Interviewer: The target is a zinc finger PHD-type domain-containing protein from Mesangiospermae.

Target sequence: MSKKSNEEDLAEGYCFICKDGGNLRVCDFRNCLKAYHPDCLDKDPIFLESDECWTCGWHYCCICKRAAAIQCYCCPKSVCGTDSCIKEAVFVQVKKKAKGFCSHCLKLAILIEENKDVDSDGVRSV

Starting binder: MKEDEIIERMKRLRKKEIDRYKKSGKSKNKIKIAFIIGALIDIALYDDEDEVKEVLSEAKEKLNQ

Predicted structure:
Amino acid sequence: MSKKSNEEDLAEGYCFICKDGGNLRVCDFRNCLKAYHPDCLDKDPIFLESDECWTCGWHYCCICKRAAAIQCYCCPKSVCGTDSCIKEAVFVQVKKKAKGFCSHCLKLAILIEENKDVDSDGVRSV
Amino acid sequence: MKEDEIIERMKRLRKKEIDRYKKSGKSKNKIKIAFIIGALIDIALYDDEDEVKEVLSEAKEKLNQ
Repeated sequence: MSKKSNEEDLAEGYCFICKDGGNLRVCDFRNCLKAYHPDCLDKDPIFLESDECWTCGWHYCCICKRAAAIQCYCCPKSVCGTDSCIKEAVFVQVKKKAKGFCSHCLKLAILIEENKDVDSDGVRSV
Repeated sequence: MKEDEIIERMKRLRKKEIDRYKKSGKSKNKIKIAFIIGALIDIALYDDEDEVKEVLSEAKEKLNQ
């Protein structure tokens, strides 16, 4: 049942940091809908009950903390778009998009490409 | 628009990586891999396949010594 409600579950069904479900606090930035465990943010569980407006780090440059211009597809890392911050964070922007990949996701993306070459049946066998 | 083909392929890939994560029991990187595969598929389908190659090429350059 929860799997068949993917729209609701994807919006609030997993932590943007660890990709596990559970009790999540949703970012209050307009139309963001990313959700987080308090523990993954180093916050006490009472954070789930807070009424204060809270916006997640996906909206701020991880280097200079100014407004994000390029956001990672898969984790709450972002950069403001200046060349120095992009280089320091080791970000790759998808051409013509306000999205891209942070250094951790880039390392995993390279492993994905390499692992497909190692095992032609890897998608089916394991 | 290709009906549900894109969604069904993403569901299958995501399910396989989630199953591998549960079976391995060790690395949170495997569940994250499923999400990265989904993003790369979206880029290939809605932008173009050459963009995926460019992203990976730039990643290798920036992360190699």

Designer: Nothing here is measured; every structure and outcome is a computer prediction.

Interviewer: The first trial puts aspartate in place of the binder's Phe35 and isoleucine in place of Glu58. Does that help or hurt?

Designer: Neither, by prediction, so the starting binder remains the reference, our best design so far. Phe35, in the second helix, rests against the target's Tyr14 and Lys19. Aspartate trades that packing for a salt bridge to Lys19 and contact with Cys74, perhaps an even exchange. Ile58, in the third helix, meets the target's Val92 just as glutamate does.

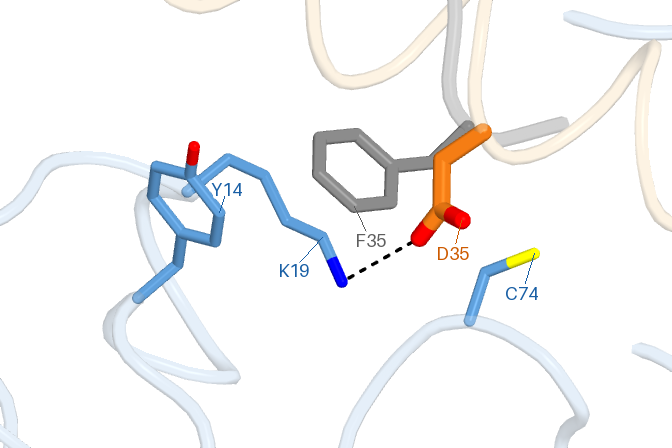
Aspartate in place of Phe35 near the target's Tyr14, Lys19 and Cys74, with the old side chain gray, the new one orange and target residues blue. In every panel, a dashed line is a polar contact in that particular model; some don't hold up in repeat predictions, and the text doesn't count them.

Interviewer: With proline in place of Met1 and arginine in place of Lys16, does the binder hold the target more tightly?

Designer: Yes, it is predicted to, and this becomes the reference. Neither old residue has a steady target contact, nor does proline. Arg16, in the first helix, only grazes the target's Ile112, Asn115 and Lys116. The binder's Leu13 gains contact with Ile112, while its Ile36 leaves the target's Ala109. These small differences don't clearly explain the gain.

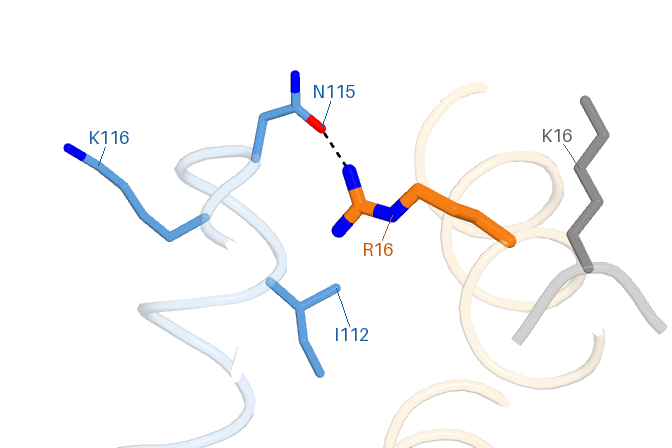
Arginine in place of Lys16 near the target's Ile112, Asn115 and Lys116, with the old binder overlaid on the new pose.

Interviewer: True or false: with phenylalanine in place of Leu13 and asparagine in place of Tyr21, the binder no longer binds as well as the reference.

Designer: True, predicted binding is weaker, and both changes are dropped. In the first helix, Leu13 lies against the target's Ile112 and Tyr21 brushes its Asp20. Neither replacement keeps a steady contact, and the pose shifts. The ring may fit poorly where leucine sits, or asparagine may be too short.

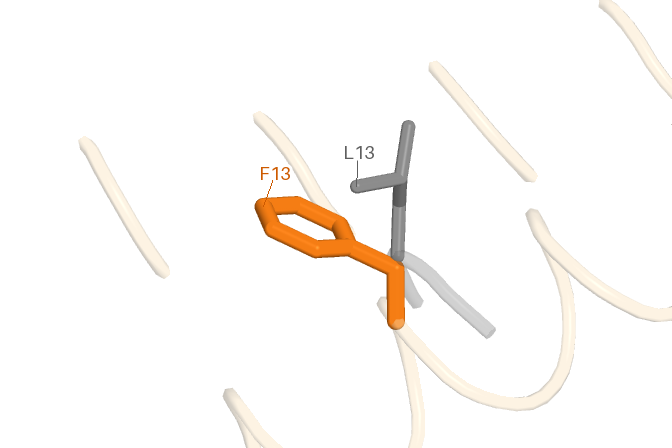
Phenylalanine in place of Leu13, with the old binder overlaid on the new pose and no target residue close enough to draw.

Interviewer: Does glutamine in place of Asp47, with arginine in place of Glu58, gain or lose affinity?

Designer: Neither; computed affinity is about the same, and the reference stays. Asp47, in the second helix, forms a salt bridge with the target's Lys97. Glutamine keeps touching that lysine and hydrogen-bonds to the backbone of Lys95. Arg58 still meets the target's Val92 and bonds to the backbone of Gln93. The binder's Glu54 loses its salt bridge to Lys95, so new hydrogen bonds may simply offset lost charge pairs.

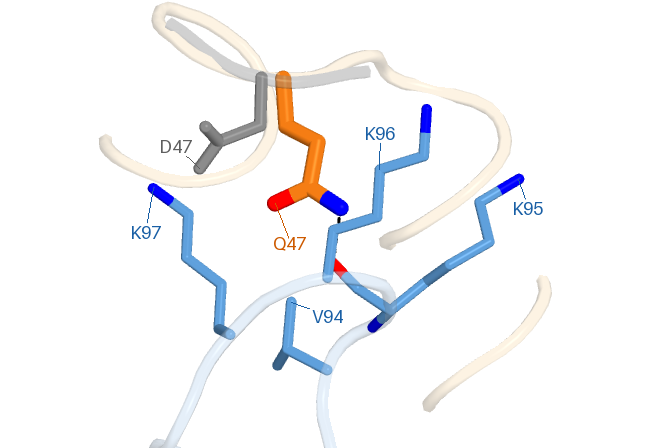
Glutamine in place of Asp47 beside the target's Val94, Lys95, Lys96 and Lys97.

Interviewer: How does the binder fare with arginine in place of both Leu13 and Lys60?

Designer: It is expected to bind much as the reference does, so neither is kept. Arg13 exchanges packing on the target's Ile112 for a hydrogen bond to the Lys116 backbone. Arg60, in the third helix, stays against the target's Ile110 but moves its salt bridge from Glu113 to Glu114. Both look like one contact swapped for another.

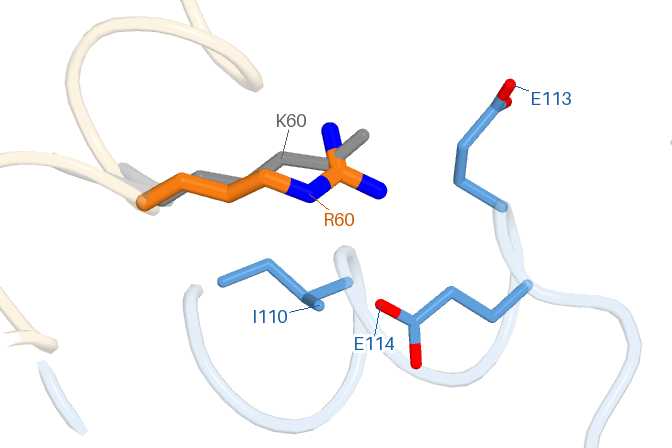
Arginine in place of Lys60 near the target's Ile110, Glu113 and Glu114.

Interviewer: Does aspartate in place of Phe35 help or hurt alongside leucine in place of Ala59?

Designer: The pair hurts badly in the prediction and is discarded. No reliable pose emerges, so the new contacts are unknown. Ala59, in the third helix, nestles against the target's Leu106 and Ile110, where leucine may be too bulky. Asp35 was tolerated in the first trial, which makes leucine the likelier cause.

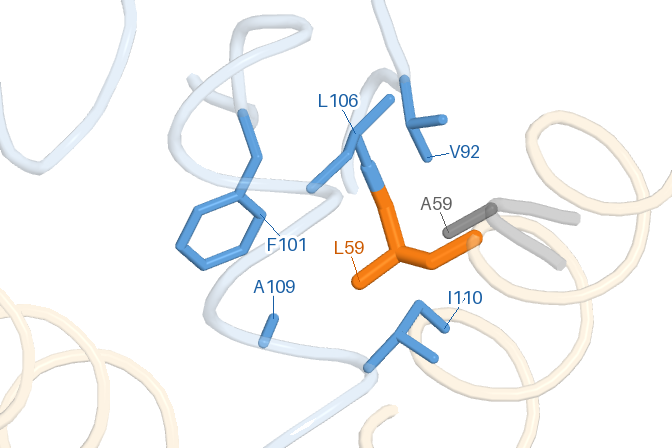
Leucine in place of Ala59, with the target's Val92, Phe101, Leu106, Ala109 and Ile110.

Interviewer: Is binding tighter with arginine in place of Lys26 and leucine in place of Lys32?

Designer: Yes, modelled binding is tighter, and this is the new reference. Arg26, in a loop, preserves the salt bridge to the target's Asp20. In the second helix, Lys32 lies on the target's His104 and Leu108, whereas leucine meets Cys74, Cys105 and Leu108. That nonpolar patch plausibly prefers an uncharged side chain. The binder's Asn29 also gains a hydrogen bond to His104, though the two changes can't be credited separately.

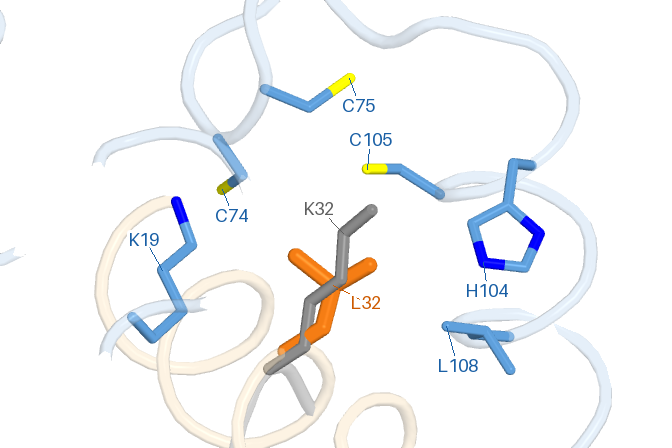
Leucine in place of Lys32 among the target's Lys19, Cys74, Cys75, His104, Cys105 and Leu108.

Interviewer: True or false: methionine in place of Lys28 and phenylalanine in place of Lys62 leave the binder worse off.

Designer: True, it is predicted to bind less well, and we keep neither. Met28, in the second helix, touches the target's Cys18 as lysine does. Lys62, in the third, rests on the target's Val90 and hydrogen-bonds to the Phe91 backbone. Phenylalanine spreads over Lys87, Val90 and Val92 but gives up that bond. The binder's Arg16 also loses a salt bridge to the target's Asp119. The extra packing apparently doesn't repay these polar losses.

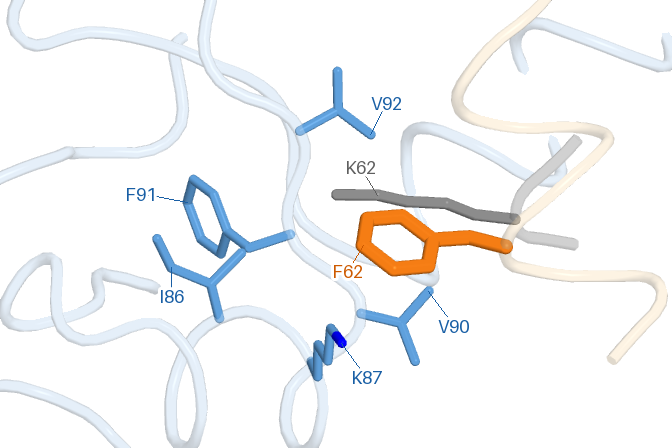
Phenylalanine in place of Lys62 near the target's Ile86, Lys87, Val90, Phe91 and Val92.

Interviewer: Is affinity gained or lost with leucine in place of Asn29 and arginine in place of Glu51?

Designer: Predicted affinity is lost, so the reference stands. Leu29, in the second helix, keeps contact with the target's Leu108 but cannot hydrogen-bond to His104. Glu51, in the third, lies along the target's Val94 and Lys95 and bonds to the latter's backbone. Arginine loses those contacts and brings positive charge close to the target's Lys96, probably a repulsion. The pose shifts too.

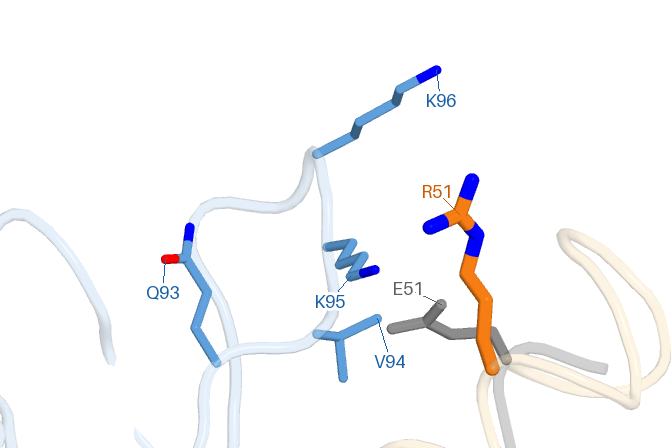
Arginine in place of Glu51 beside the target's Gln93, Val94, Lys95 and Lys96.

Interviewer: Describe binding with lysine in place of Leu56 and glycine in place of Lys62.

Designer: It is predicted to be far weaker, with no dependable pose, and both are dropped. Leu56, in the third helix, only skims the target's Ala109 and Glu113, but may support the binder's own fold. Glycine removes the side chain resting on the target's Val90 and tends to loosen helices. Either could be responsible.

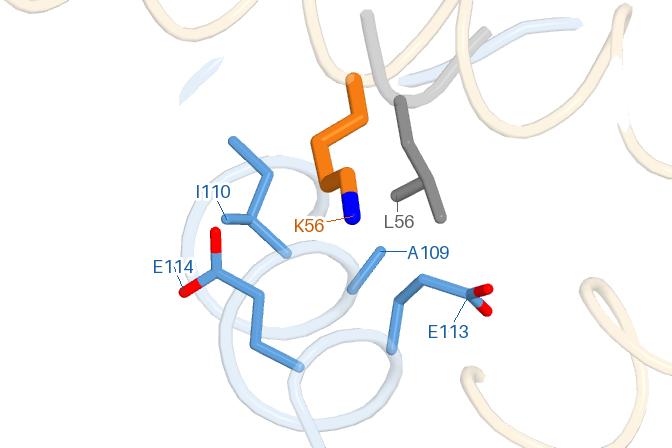
Lysine in place of Leu56, with the target's Ala109, Ile110, Glu113 and Glu114.

Interviewer: Take asparagine in place of Tyr21, glutamine in place of Asn29 and phenylalanine in place of Ile33. Help or hurt?

Designer: They hurt predicted binding, and none is kept. Tyr21 hydrogen-bonds to the target's Asp20 in this reference, while the shorter asparagine hardly reaches it. Gln29 stays on the target's Leu108 but loses the bond to His104. Phe33, in the second helix, keeps the target's Ile112 but leaves Leu108 for Val118. The pose shifts, and the lost hydrogen bonds may explain the decline.

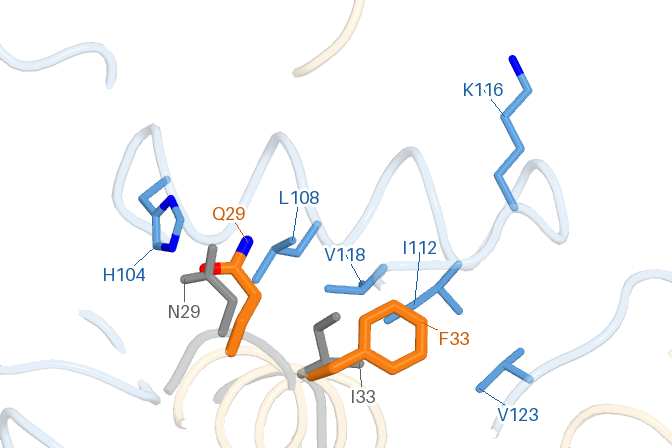
Phenylalanine in place of Ile33 and glutamine in place of Asn29, with the target's His104, Leu108, Ile112, Lys116, Val118 and Val123.

Interviewer: Does leucine in place of Ile37, with glutamate in place of Tyr46, tighten binding?

Designer: Yes, by prediction, and this becomes the reference. Both sit in the second helix. Leucine touches the target's Ile112 more lightly than isoleucine does. Tyr46 has no steady contact, whereas glutamate just reaches the target's Lys97. Opposite charges may help there, and the binder's Phe35 gains contact with the target's Cys74, but the contacts offer only a thin explanation.

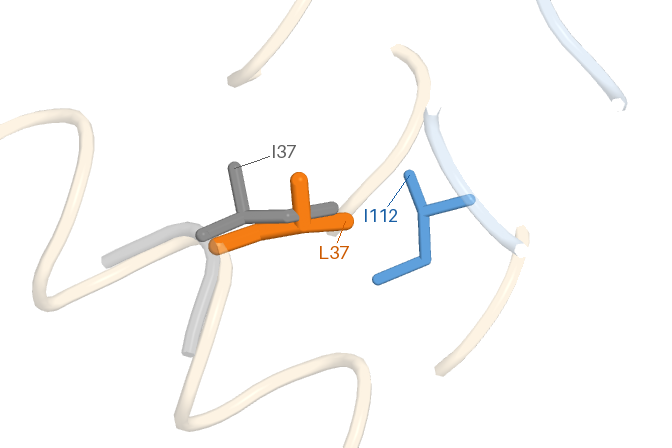
Leucine in place of Ile37 near the target's Ile112.

Interviewer: True or false: binding suffers with leucine in place of Asp47 and arginine in place of both Glu54 and Lys60.

Designer: False; computed binding improves, and all three carry forward. Leu47 gives up the salt bridge to the target's Lys97 and only brushes that stretch. Arg54, in the third helix, trades a salt bridge with the target's Lys95 for a hydrogen bond to the Gln93 backbone. Arg60 stays on the target's Ile110 and pairs with both Glu113 and Glu114, where lysine reaches only Glu113. That may help, but Arg60 came with no gain in the fifth trial, so the credit belongs to the set.

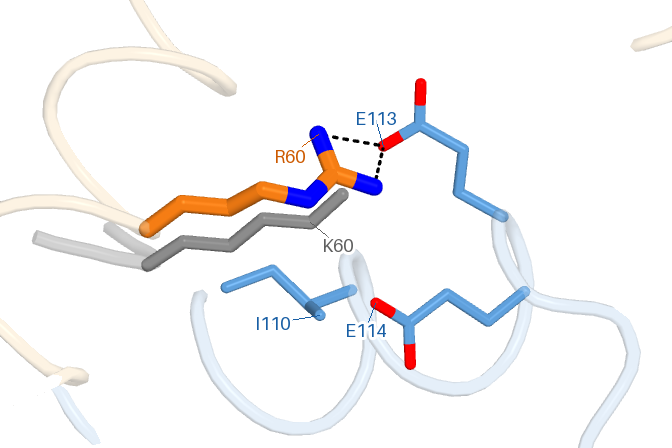
Arginine in place of Lys60 beside the target's Ile110, Glu113 and Glu114.

Interviewer: Does alanine in place of Lys28, with lysine in place of Ile33, gain or lose affinity?

Designer: It loses affinity in the model and is set aside. Alanine gives up the contact with the target's Cys18. Lys33 still lies on the target's Leu108 and Ile112, but puts a charge against a greasy surface that probably suits isoleucine better. The binder's Asn29 also slips off Leu108.

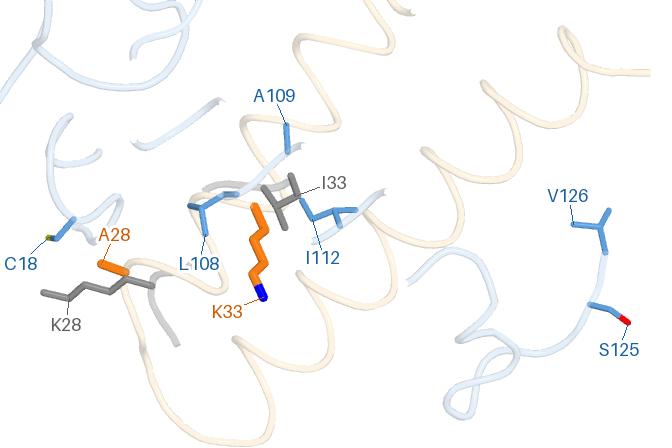
Lysine in place of Ile33 and alanine in place of Lys28, with the target's Cys18, Leu108, Ala109, Ile112, Ser125 and Val126.

Interviewer: How does it bind with aspartate in place of Phe35 and glycine in place of Asn64?

Designer: More weakly than the reference, by prediction, so both are dropped. Asp35 keeps phenylalanine's contacts with the target's Lys19 and Cys74 and adds a salt bridge to Lys19. However, the binder's Asn29 loses its bond to the target's His104. Neither residue at position 64 steadily touches the target, though glycine might fray the end of the third helix.

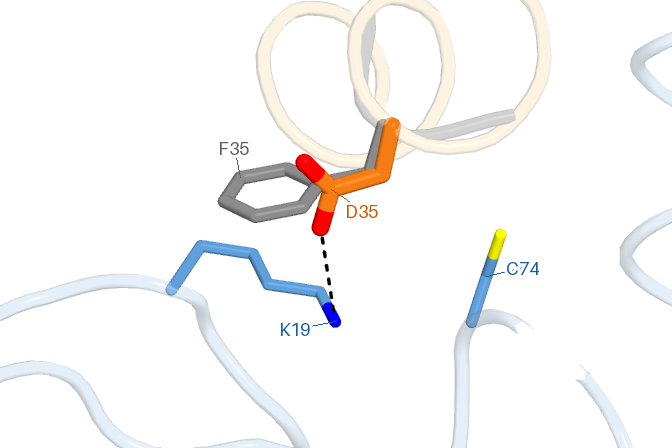
Aspartate in place of Phe35 beside the target's Lys19 and Cys74.

Interviewer: Does aspartate in place of Phe35 help or hurt with valine in place of Leu63?

Designer: Together they hurt predicted binding severely, and the reference stays. Asp35 behaves as in the previous trial, and the Asn29 bond is again missing. Leu63, in the third helix, reaches the target's Val90, Leu106 and Lys107. The shorter valine meets only Lys107 and Ile110. Leaving the Val90 and Leu106 surface probably explains the steeper fall.

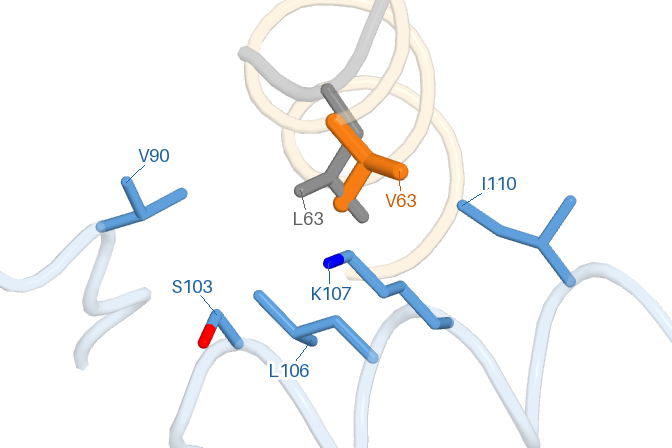
Valine in place of Leu63 near the target's Val90, Ser103, Leu106, Lys107 and Ile110.

Interviewer: Is binding tighter with aspartate in place of Phe35 and isoleucine in place of Val55?

Designer: No, it is expected to be weaker, and neither is kept. Ile55, in the third helix, meets the target's Val92 and Phe101 as valine does. Asp35 again pairs with the target's Lys19, while the binder's Lys28 leaves Cys18 and its Asn29 loses the bond to His104. That bond disappears whenever Asp35 enters this reference, suggesting a cost the starting binder, which lacks the bond, did not face.

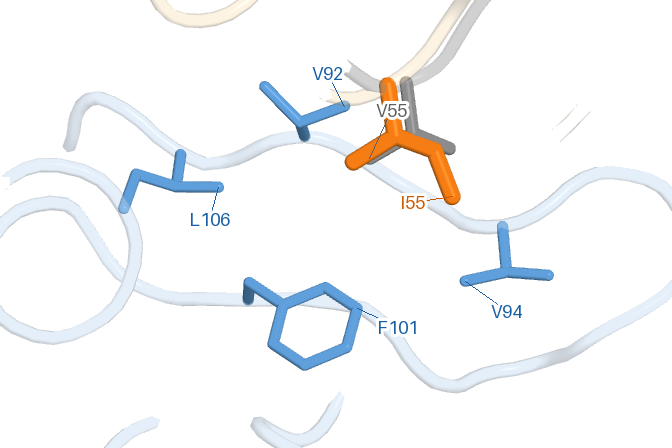
Isoleucine in place of Val55 among the target's Val92, Val94, Phe101 and Leu106.

Interviewer: True or false: with alanine in place of Lys28 and glutamate in place of Asn29, the binder falls short of the reference.

Designer: True, predicted binding is weaker, and both are dropped. Alanine again loses the target's Cys18. Glutamate keeps the hydrogen bond to the target's His104 but not the packing on Leu108, so that bond alone seems insufficient.

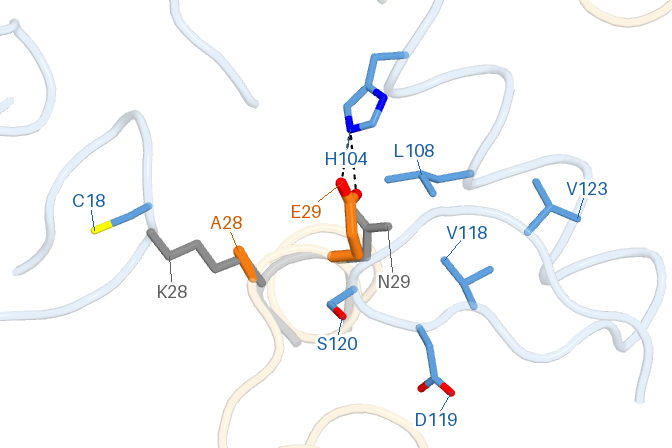
Glutamate in place of Asn29 and alanine in place of Lys28, with the target's Cys18, His104, Leu108, Val118, Asp119, Ser120 and Val123.

Interviewer: Which design is best overall?

Designer: The one from the thirteenth trial, predicted to bind far better than the start, with a confidently modelled interface. It carries Pro1, Arg16, Arg26, Leu32, Leu37, Glu46, Leu47, Arg54 and Arg60.

Final binder: PKEDEIIERMKRLRKREIDRYKKSGRSKNKILIAFILGALIDIALELDEDEVKRVLSEAREKLNQ

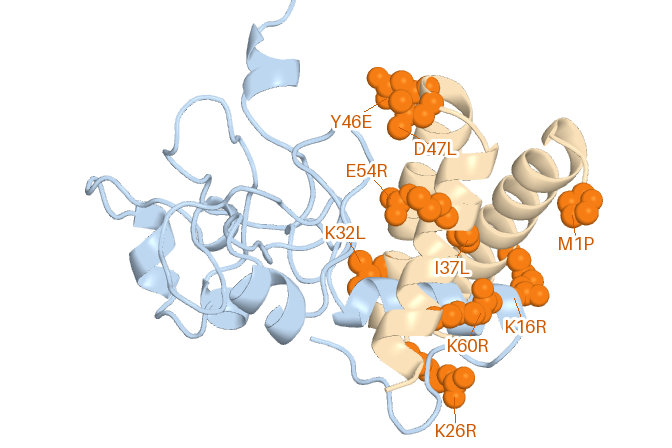
The final complex, with the target pale blue, the binder pale orange and side chains that differ from the start as orange spheres.

Interviewer: What does this target want from a binder?

Designer: The predictions favor a nonpolar face on the second and third helices. The binder's Leu32, Ile33 and Ile36 cover the target's Cys74, Cys105, Leu108 and Ile112. Its Ala39, Leu40, Ile43 and Val55 gather around the target's Phe101, though only Val55 was varied. Against the target's Leu106, position 59 seems to need a small side chain and position 63 leucine's reach.

Around that core, they favor hydrogen bonds from the binder's Tyr21, Asn29, Glu51 and Lys62, with Lys28 on the target's Cys18 and Phe35 on its Lys19 and Cys74. Charges complement the target: Glu46 forms a salt bridge with its Lys97 in the final model, and Arg60 with its Glu113 and Glu114. Position 58 looks tolerant.

Since the changes came in groups, the cautions are inferences: avoid bulk at binder position 59, shortening at 28 or 63, charge at 33 or 56, positive charge at 51, and replacing Asn29 or Lys62.